The site on this tail fiber assembly protein from Wohlfahrtiimonas poses an awkward chemical problem. It is largely helix and loop, with small alanines and prolines lying among long, flexible glutamines and glutamates. A binder, here an antibody Fv, has to cover the nonpolar patches while accommodating polar groups that are already well served by water.

Target sequence: MKTKHFKDKNNNLFGIIIHKENAETWESEIQEDWTEITIEEARDIANPPLTQEELDAQKEAENQAFLASETRRTNDAITVLDDAIEFELATNEEMVQHKELRKYRLMLSRVPNQETWLLNPVWPICPEFFKPKE

Starting Fv: VH: QVQLQESGAEVMKPGASVKISCKATGYTFTDYAMEWMKQRPGGGLEYIGEIYPKGAIAYYNEKFKGKATFTADTSSNTAYMQLSSLTSEDSAVYYCARGRGTRDYWGQGTTLTVSS VL: DIELTQSPATLSVTPGDSVSLSCRASQSIRVKLHWYQQKSHEPPRLLIKYALLRASGIPSRFSGSGSGTDFTLSINSVETEDFGMYFCGQSSQNPYTFGGGTKLEIK

The two are predicted to dock like this:
Amino acid sequence: MKTKHFKDKNNNLFGIIIHKENAETWESEIQEDWTEITIEEARDIANPPLTQEELDAQKEAENQAFLASETRRTNDAITVLDDAIEFELATNEEMVQHKELRKYRLMLSRVPNQETWLLNPVWPICPEFFKPKE
Amino acid sequence: QVQLQESGAEVMKPGASVKISCKATGYTFTDYAMEWMKQRPGGGLEYIGEIYPKGAIAYYNEKFKGKATFTADTSSNTAYMQLSSLTSEDSAVYYCARGRGTRDYWGQGTTLTVSS
Amino acid sequence: DIELTQSPATLSVTPGDSVSLSCRASQSIRVKLHWYQQKSHEPPRLLIKYALLRASGIPSRFSGSGSGTDFTLSINSVETEDFGMYFCGQSSQNPYTFGGGTKLEIK
Repeated sequence: MKTKHFKDKNNNLFGIIIHKENAETWESEIQEDWTEITIEEARDIANPPLTQEELDAQKEAENQAFLASETRRTNDAITVLDDAIEFELATNEEMVQHKELRKYRLMLSRVPNQETWLLNPVWPICPEFFKPKE
Repeated sequence: QVQLQESGAEVMKPGASVKISCKATGYTFTDYAMEWMKQRPGGGLEYIGEIYPKGAIAYYNEKFKGKATFTADTSSNTAYMQLSSLTSEDSAVYYCARGRGTRDYWGQGTTLTVSS
Repeated sequence: DIELTQSPATLSVTPGDSVSLSCRASQSIRVKLHWYQQKSHEPPRLLIKYALLRASGIPSRFSGSGSGTDFTLSINSVETEDFGMYFCGQSSQNPYTFGGGTKLEIK
């Protein structure tokens, strides 16, 4: 069983279900001002816009998830450097990185205190050496 | 108050077809997709697909193409799922759910039993 | 298709215990994971949407965490009405998929 999708000049959507009773006649149901479209195009037209509440919910969830992930990533990196310092294996560069990461961690911990949290936080600048590879 | 009311339980013979309905109240029917799910004995949930009632735009999980057919009647705010060529593998509880993937409201379920 | 793997399959606990249920995705789904509770002979009920956000009317003892591929549903101080099945479901990519479920049962 197949369905063909169409739009008219006003972007109204139409579908024709092809079954055995109309297998030889289904094309006569197509109106003159219809243009055949893909299912993907039809879904895009039919899909109502997300409400502001839905958009906000997704944005809030993404911000919360980003804070948690970035904090964990930063903590893991600090832990490795803590070990390097404890065993006297840290280079001068690693000492600088350790200080930068601890500052970054502190600033991340303060993001929830912003008046614009949860929806519109201002993120601390990630140290250049710590930015994720593209 | 959002409510999805499914049609009653069905007992069917192999090879038959069945049409399950899901009547929506308490919201604008054409603003949301209606999802359909299958739950077999043993508890697993499977997504069958969804219909956007505006324009009757349907997406089917590949596993259910040829088995399930979705329609919607915007004058009665009712979505339908037809299951064709029934076998014992189609015995399950079928749910409609309002969603854009979150499925915030579910129908009560329709039990389908296919037996000889 | 995105596979969701829930563990453990069964958790046996005493009321008052705190528990965590795991859901792991076969690829990143960001925060588009949702948790459902299903009691015997009932439809699923949305508990947590977008991995982290409680649905309306859900008690605060339920919480969600995680993003990407690893997700956790936590229940602080399980109550007798909490026993049942718990499913995760993803809405990142069609076809949408569900985990196999975790049964929470009384010890």

All structures and outcomes here come from computation, not experiment. Binder residues are labelled heavy or light, the others belong to the target, and numbering runs sequentially along each chain rather than by an antibody scheme. Each variant is made from the template, the best design so far, and compared with it.

## Light K32→F

With light K32→F, the binder is predicted to bind more strongly than the starting design. The start has no reliable placement on the target, so the lysine's contacts are unknown. The variant does settle, with its new CDR-L1 ring against Q58. Glutamine is polar, but its methylenes and flat amide offer a surface that plausibly suits an aromatic ring. This variant becomes the template.

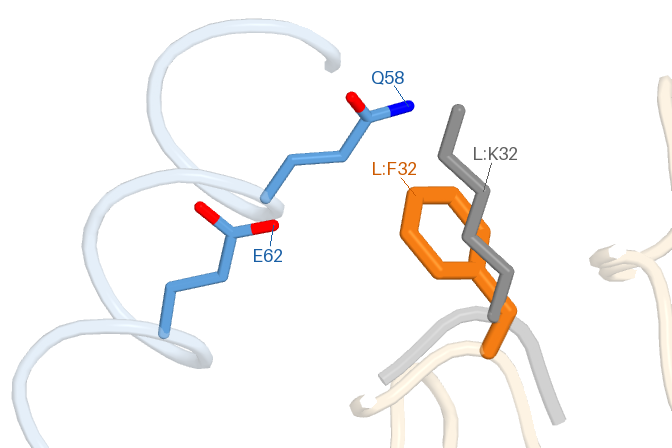
Light K32→F beside target Q58 and E62, with the old side chain gray, the new one orange and target residues blue. Here and below, any dashes link polar atoms that lie close in one sampled model; some don't hold up in repeat predictions, and the text doesn't count them.

## Heavy D31→E

Heavy D31→E is predicted to be binding-neutral. In CDR-H1, the aspartate only grazes P48, and glutamate does the same, keeping the charge and finding no new partner with its extra reach. Elsewhere, heavy I57 loses contact with L13 at no evident cost. The template is unchanged.

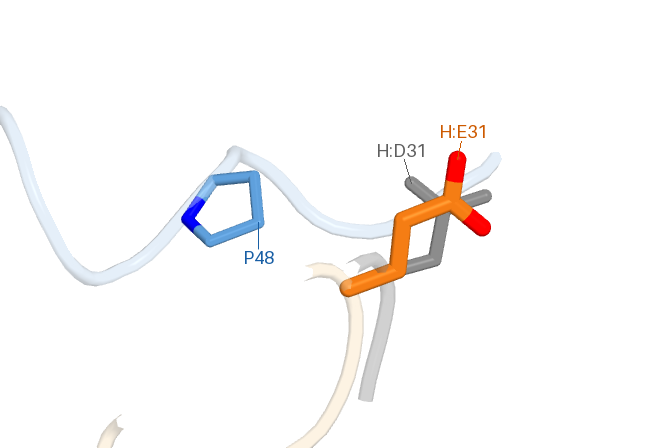
Heavy D31→E beside target P48.

## Light L53→F

When light L53→F is applied, binding is expected to weaken. The CDR-L2 leucine rests on A57 and A61, one helical turn apart, whereas the phenylalanine variant cannot be placed reliably. These alanines make a shallow nonpolar patch, which may fit leucine better than a larger, rigid ring. Leucine stays.

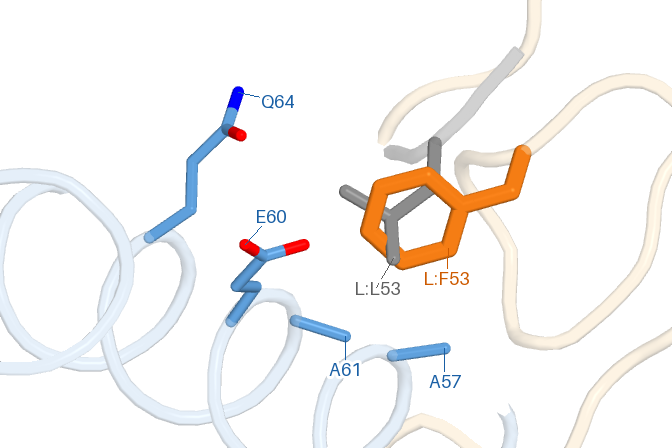
Light L53→F with target A57, E60, A61 and Q64.

## Light Y50→H

The light Y50→H variant is predicted to bind far more weakly than the template. This CDR-L2 tyrosine lies across A57, Q58 and A61 and hydrogen-bonds to Q58. With histidine, no dependable complex emerges. Its smaller, more polar ring probably cannot both cover the alanines and reach the glutamine, and the mutation is dropped.

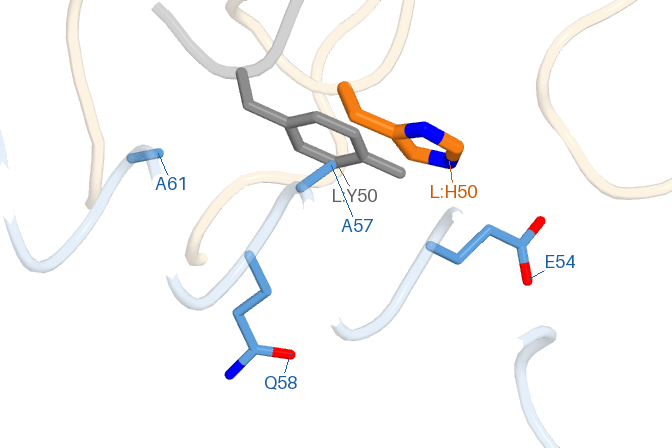
Light Y50→H with target E54, A57, Q58 and A61.

## Heavy K54→H + light L52→N

Heavy K54→H + light L52→N is a computed gain for binding. Heavy 54, in CDR-H2, stays peripheral: lysine brushes A46, and histidine brushes I45 and A46. In CDR-L2, light L52 lies against A61, Q64 and A65. Asparagine gives up A65 but keeps the other packing, and adds hydrogen bonds to Q64 and the backbone of A61.

Those bonds are a plausible source of the gain, although neither mutation is tested alone. Both are carried forward, despite heavy R100 losing its hydrogen bond to the P49 backbone.

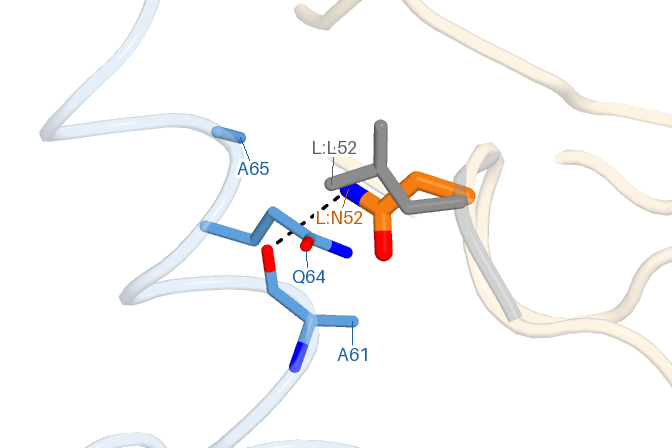
Light L52→N with target A61, Q64 and A65.

## Light R30→H

With light R30→H, the hold on the target is expected to weaken. The CDR-L1 arginine forms a salt bridge with E62, while histidine makes no lasting contact. Histidine is shorter and mostly uncharged at neutral pH, so it likely lacks both the reach and the charge for this pairing. The template keeps arginine.

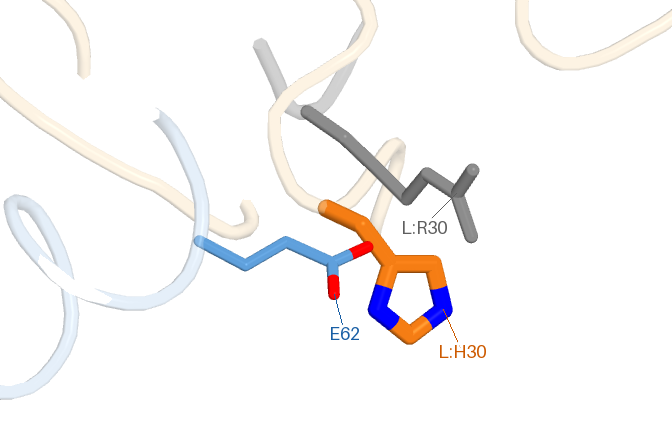
Light R30→H beside target E62.

## Light F32→Y

The light F32→Y variant is predicted to bind about as strongly as the template. Either ring rests on Q58, and the added hydroxyl finds no hydrogen bond with the target, suggesting that the ring is what counts. Contacts of heavy Y52 with R43 and heavy I57 with A42 also lapse. Phenylalanine is retained.

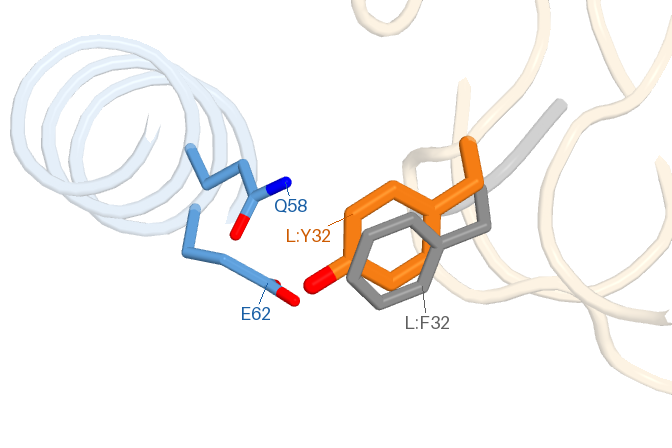
Light F32→Y with target Q58 and E62.

## Heavy I57→F + light R30→H

Heavy I57→F + light R30→H is a large predicted loss for binding. In the template, heavy I57 of CDR-H2 sits on A42 and A46, and light R30 pairs with E62. The variant has no convincing docked arrangement. Light R30→H alone does less harm, so the phenylalanine probably adds to the damage, perhaps by crowding the helix. Neither mutation is kept.

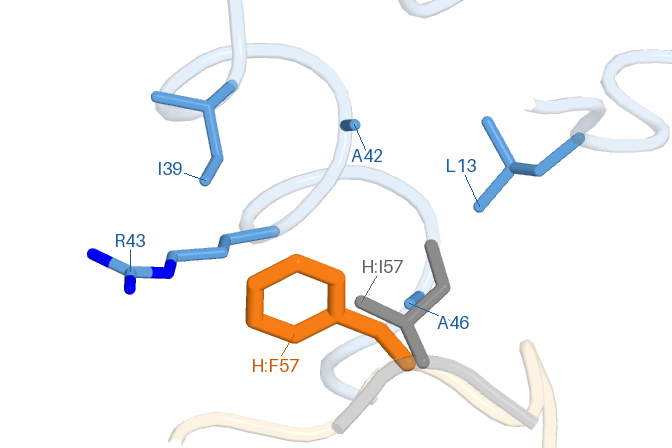
Heavy I57→F, with the variant laid onto the template's pose, near target L13, I39, A42, R43 and A46.

## Light N52→I

When light N52→I is applied, modelled binding weakens sharply. Asparagine hydrogen-bonds to Q64 and the A61 backbone, whereas the isoleucine variant finds no settled position. Losing a polar side chain is unlikely to be the whole explanation, because leucine here allows a complex in an earlier template. Isoleucine branches closer to the backbone and may also fit the loop poorly. Asparagine stays.

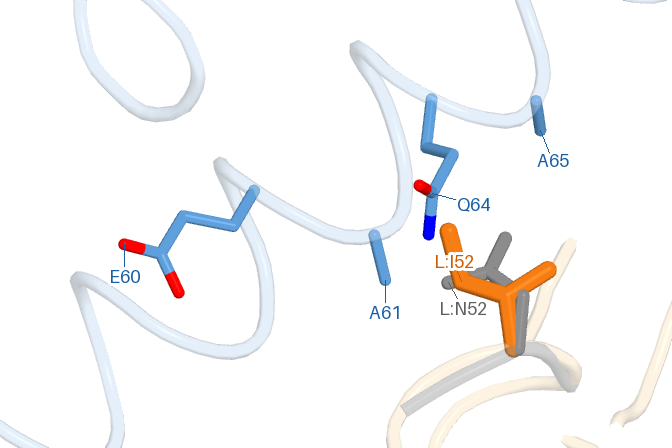
Light N52→I, with the variant laid onto the template's pose, near target E60, A61, Q64 and A65.

## Heavy I57→S

With heavy I57→S, the binder is predicted to bind far more weakly than the template. Serine leaves A42 and A46, instead touching I45 and hydrogen-bonding to its backbone, and the Fv shifts. Heavy Y52 trades R43 and N47 for P48, and light Y50 loses its hydrogen bond to Q58.

New hydrogen bonds, from heavy Y32 to E53 and heavy R100 to the P49 backbone, do not compensate. Together with the phenylalanine result, this suggests that a medium-sized aliphatic side chain at heavy 57 helps seat the whole binder. The template stands.

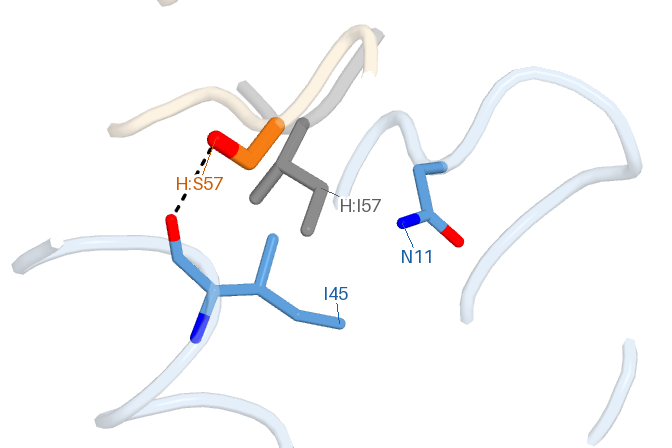
Heavy I57→S, with the old binder laid onto the new pose, near target N11 and I45.

## Heavy G55→Y + light N94→L

Heavy G55→Y + light N94→L is a predicted gain for binding. The CDR-H2 glycine has no persistent contact, but tyrosine spans L13 on a strand and A46 on a helix, and hydrogen-bonds to the L13 backbone. Heavy R100 also regains its bond to the P49 backbone.

Light 94, in CDR-L3, has no steady partner before or after. The contacts therefore point to the tyrosine, though an indirect contribution from leucine cannot be excluded. Both mutations enter the template.

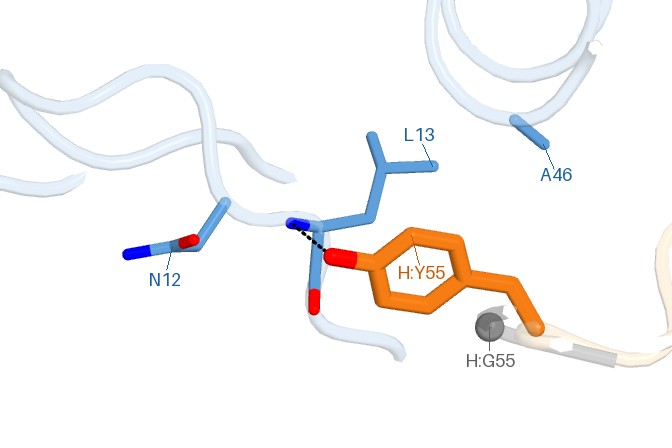
Heavy G55→Y with target N12, L13 and A46.

## Heavy R100→Y + light N52→A

When heavy R100→Y + light N52→A is applied, binding is expected to weaken greatly. Heavy R100, in CDR-H3, lies against P48 and L50, hydrogen-bonds to the backbones of P48 and P49, and forms a salt bridge with E54. Tyrosine lacks its charge, and alanine lacks the amide that light N52 offers to the helix around Q64. The variant cannot be docked with confidence, and either mutation or both may be responsible. Both are discarded.

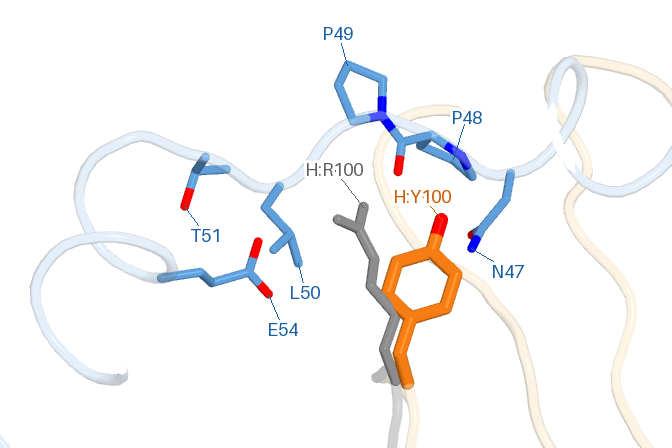
Heavy R100→Y, with the variant laid onto the template's pose, near target N47 through T51 and E54.

## Light F32→N

The light F32→N variant is predicted to bind more weakly than the template. Asparagine replaces the ring's packing on Q58 with a hydrogen bond. Meanwhile heavy Y52 loses A46, heavy I57 loses R43, and heavy R100 loses its bond to the P49 backbone. An exposed hydrogen bond competes with water and may be worth less than the cover that phenylalanine or tyrosine provides. Phenylalanine stays.

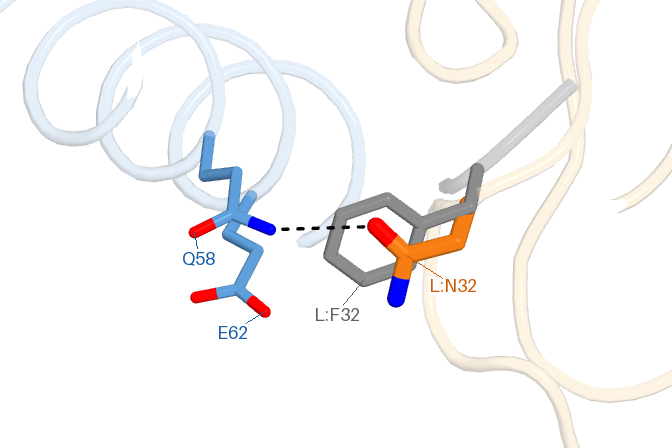
Light F32→N with target Q58 and E62.

## Heavy G99→R

Heavy G99→R is a gain for modelled binding and is kept. The CDR-H3 glycine has no steady partner, and arginine only skims N47, while neighbouring heavy R100 loses its hydrogen bonds to the P48 and P49 backbones. These contacts do not explain the improvement.

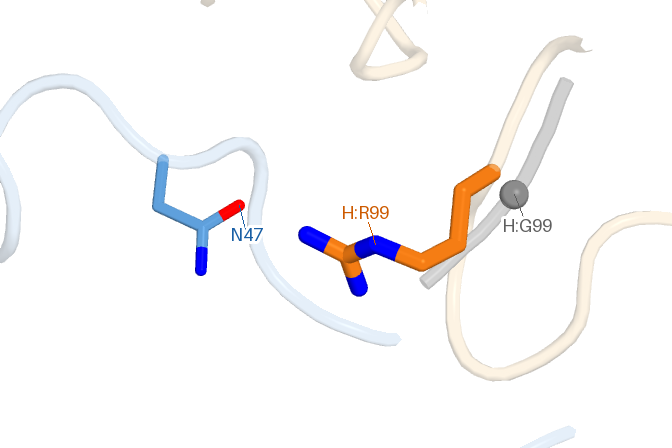
Heavy G99→R beside target N47.

## What this target wants

The best design combines heavy K54→H + G55→Y + G99→R with light K32→F + L52→N + N94→L. It is predicted to bind far better than the start, with a confidently modelled interface.

Final Fv: VH: QVQLQESGAEVMKPGASVKISCKATGYTFTDYAMEWMKQRPGGGLEYIGEIYPHYAIAYYNEKFKGKATFTADTSSNTAYMQLSSLTSEDSAVYYCARRRGTRDYWGQGTTLTVSS VL: DIELTQSPATLSVTPGDSVSLSCRASQSIRVFLHWYQQKSHEPPRLLIKYANLRASGIPSRFSGSGSGTDFTLSINSVETEDFGMYFCGQSSQLPYTFGGGTKLEIK

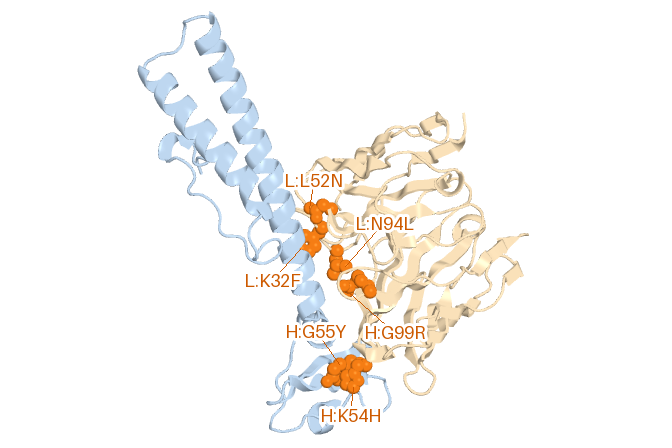
The whole final complex, with the target pale blue, the binder pale orange and side chains that differ from the start as orange spheres.

Along the target helix from A57 to Q64, the predictions favor an aromatic ring at light 32 and tyrosine at light 50, both against Q58. They also favor leucine at light 53 over the alanines, asparagine at light 52 bonding to Q64 and the A61 backbone, and arginine at light 30 opposite E62. Light V31 adds packing, but is untested.

On the heavy chain, they favor isoleucine at 57 against A42, R43 and A46, and probably tyrosine at 55 reaching L13. Heavy Y52, A58 and Y59, also untested, gather around R43. Arginine is preferred at heavy 99 for unclear reasons, and seems worth keeping at heavy 100, which finally rests on L50.

The predictions argue against extra bulk at light 53 or heavy 57, histidine at light 30 or 50, and isoleucine at light 52. They also disfavor trading a well-fitted nonpolar side chain at light 32 or heavy 57 for a small polar one, even when it brings a new hydrogen bond.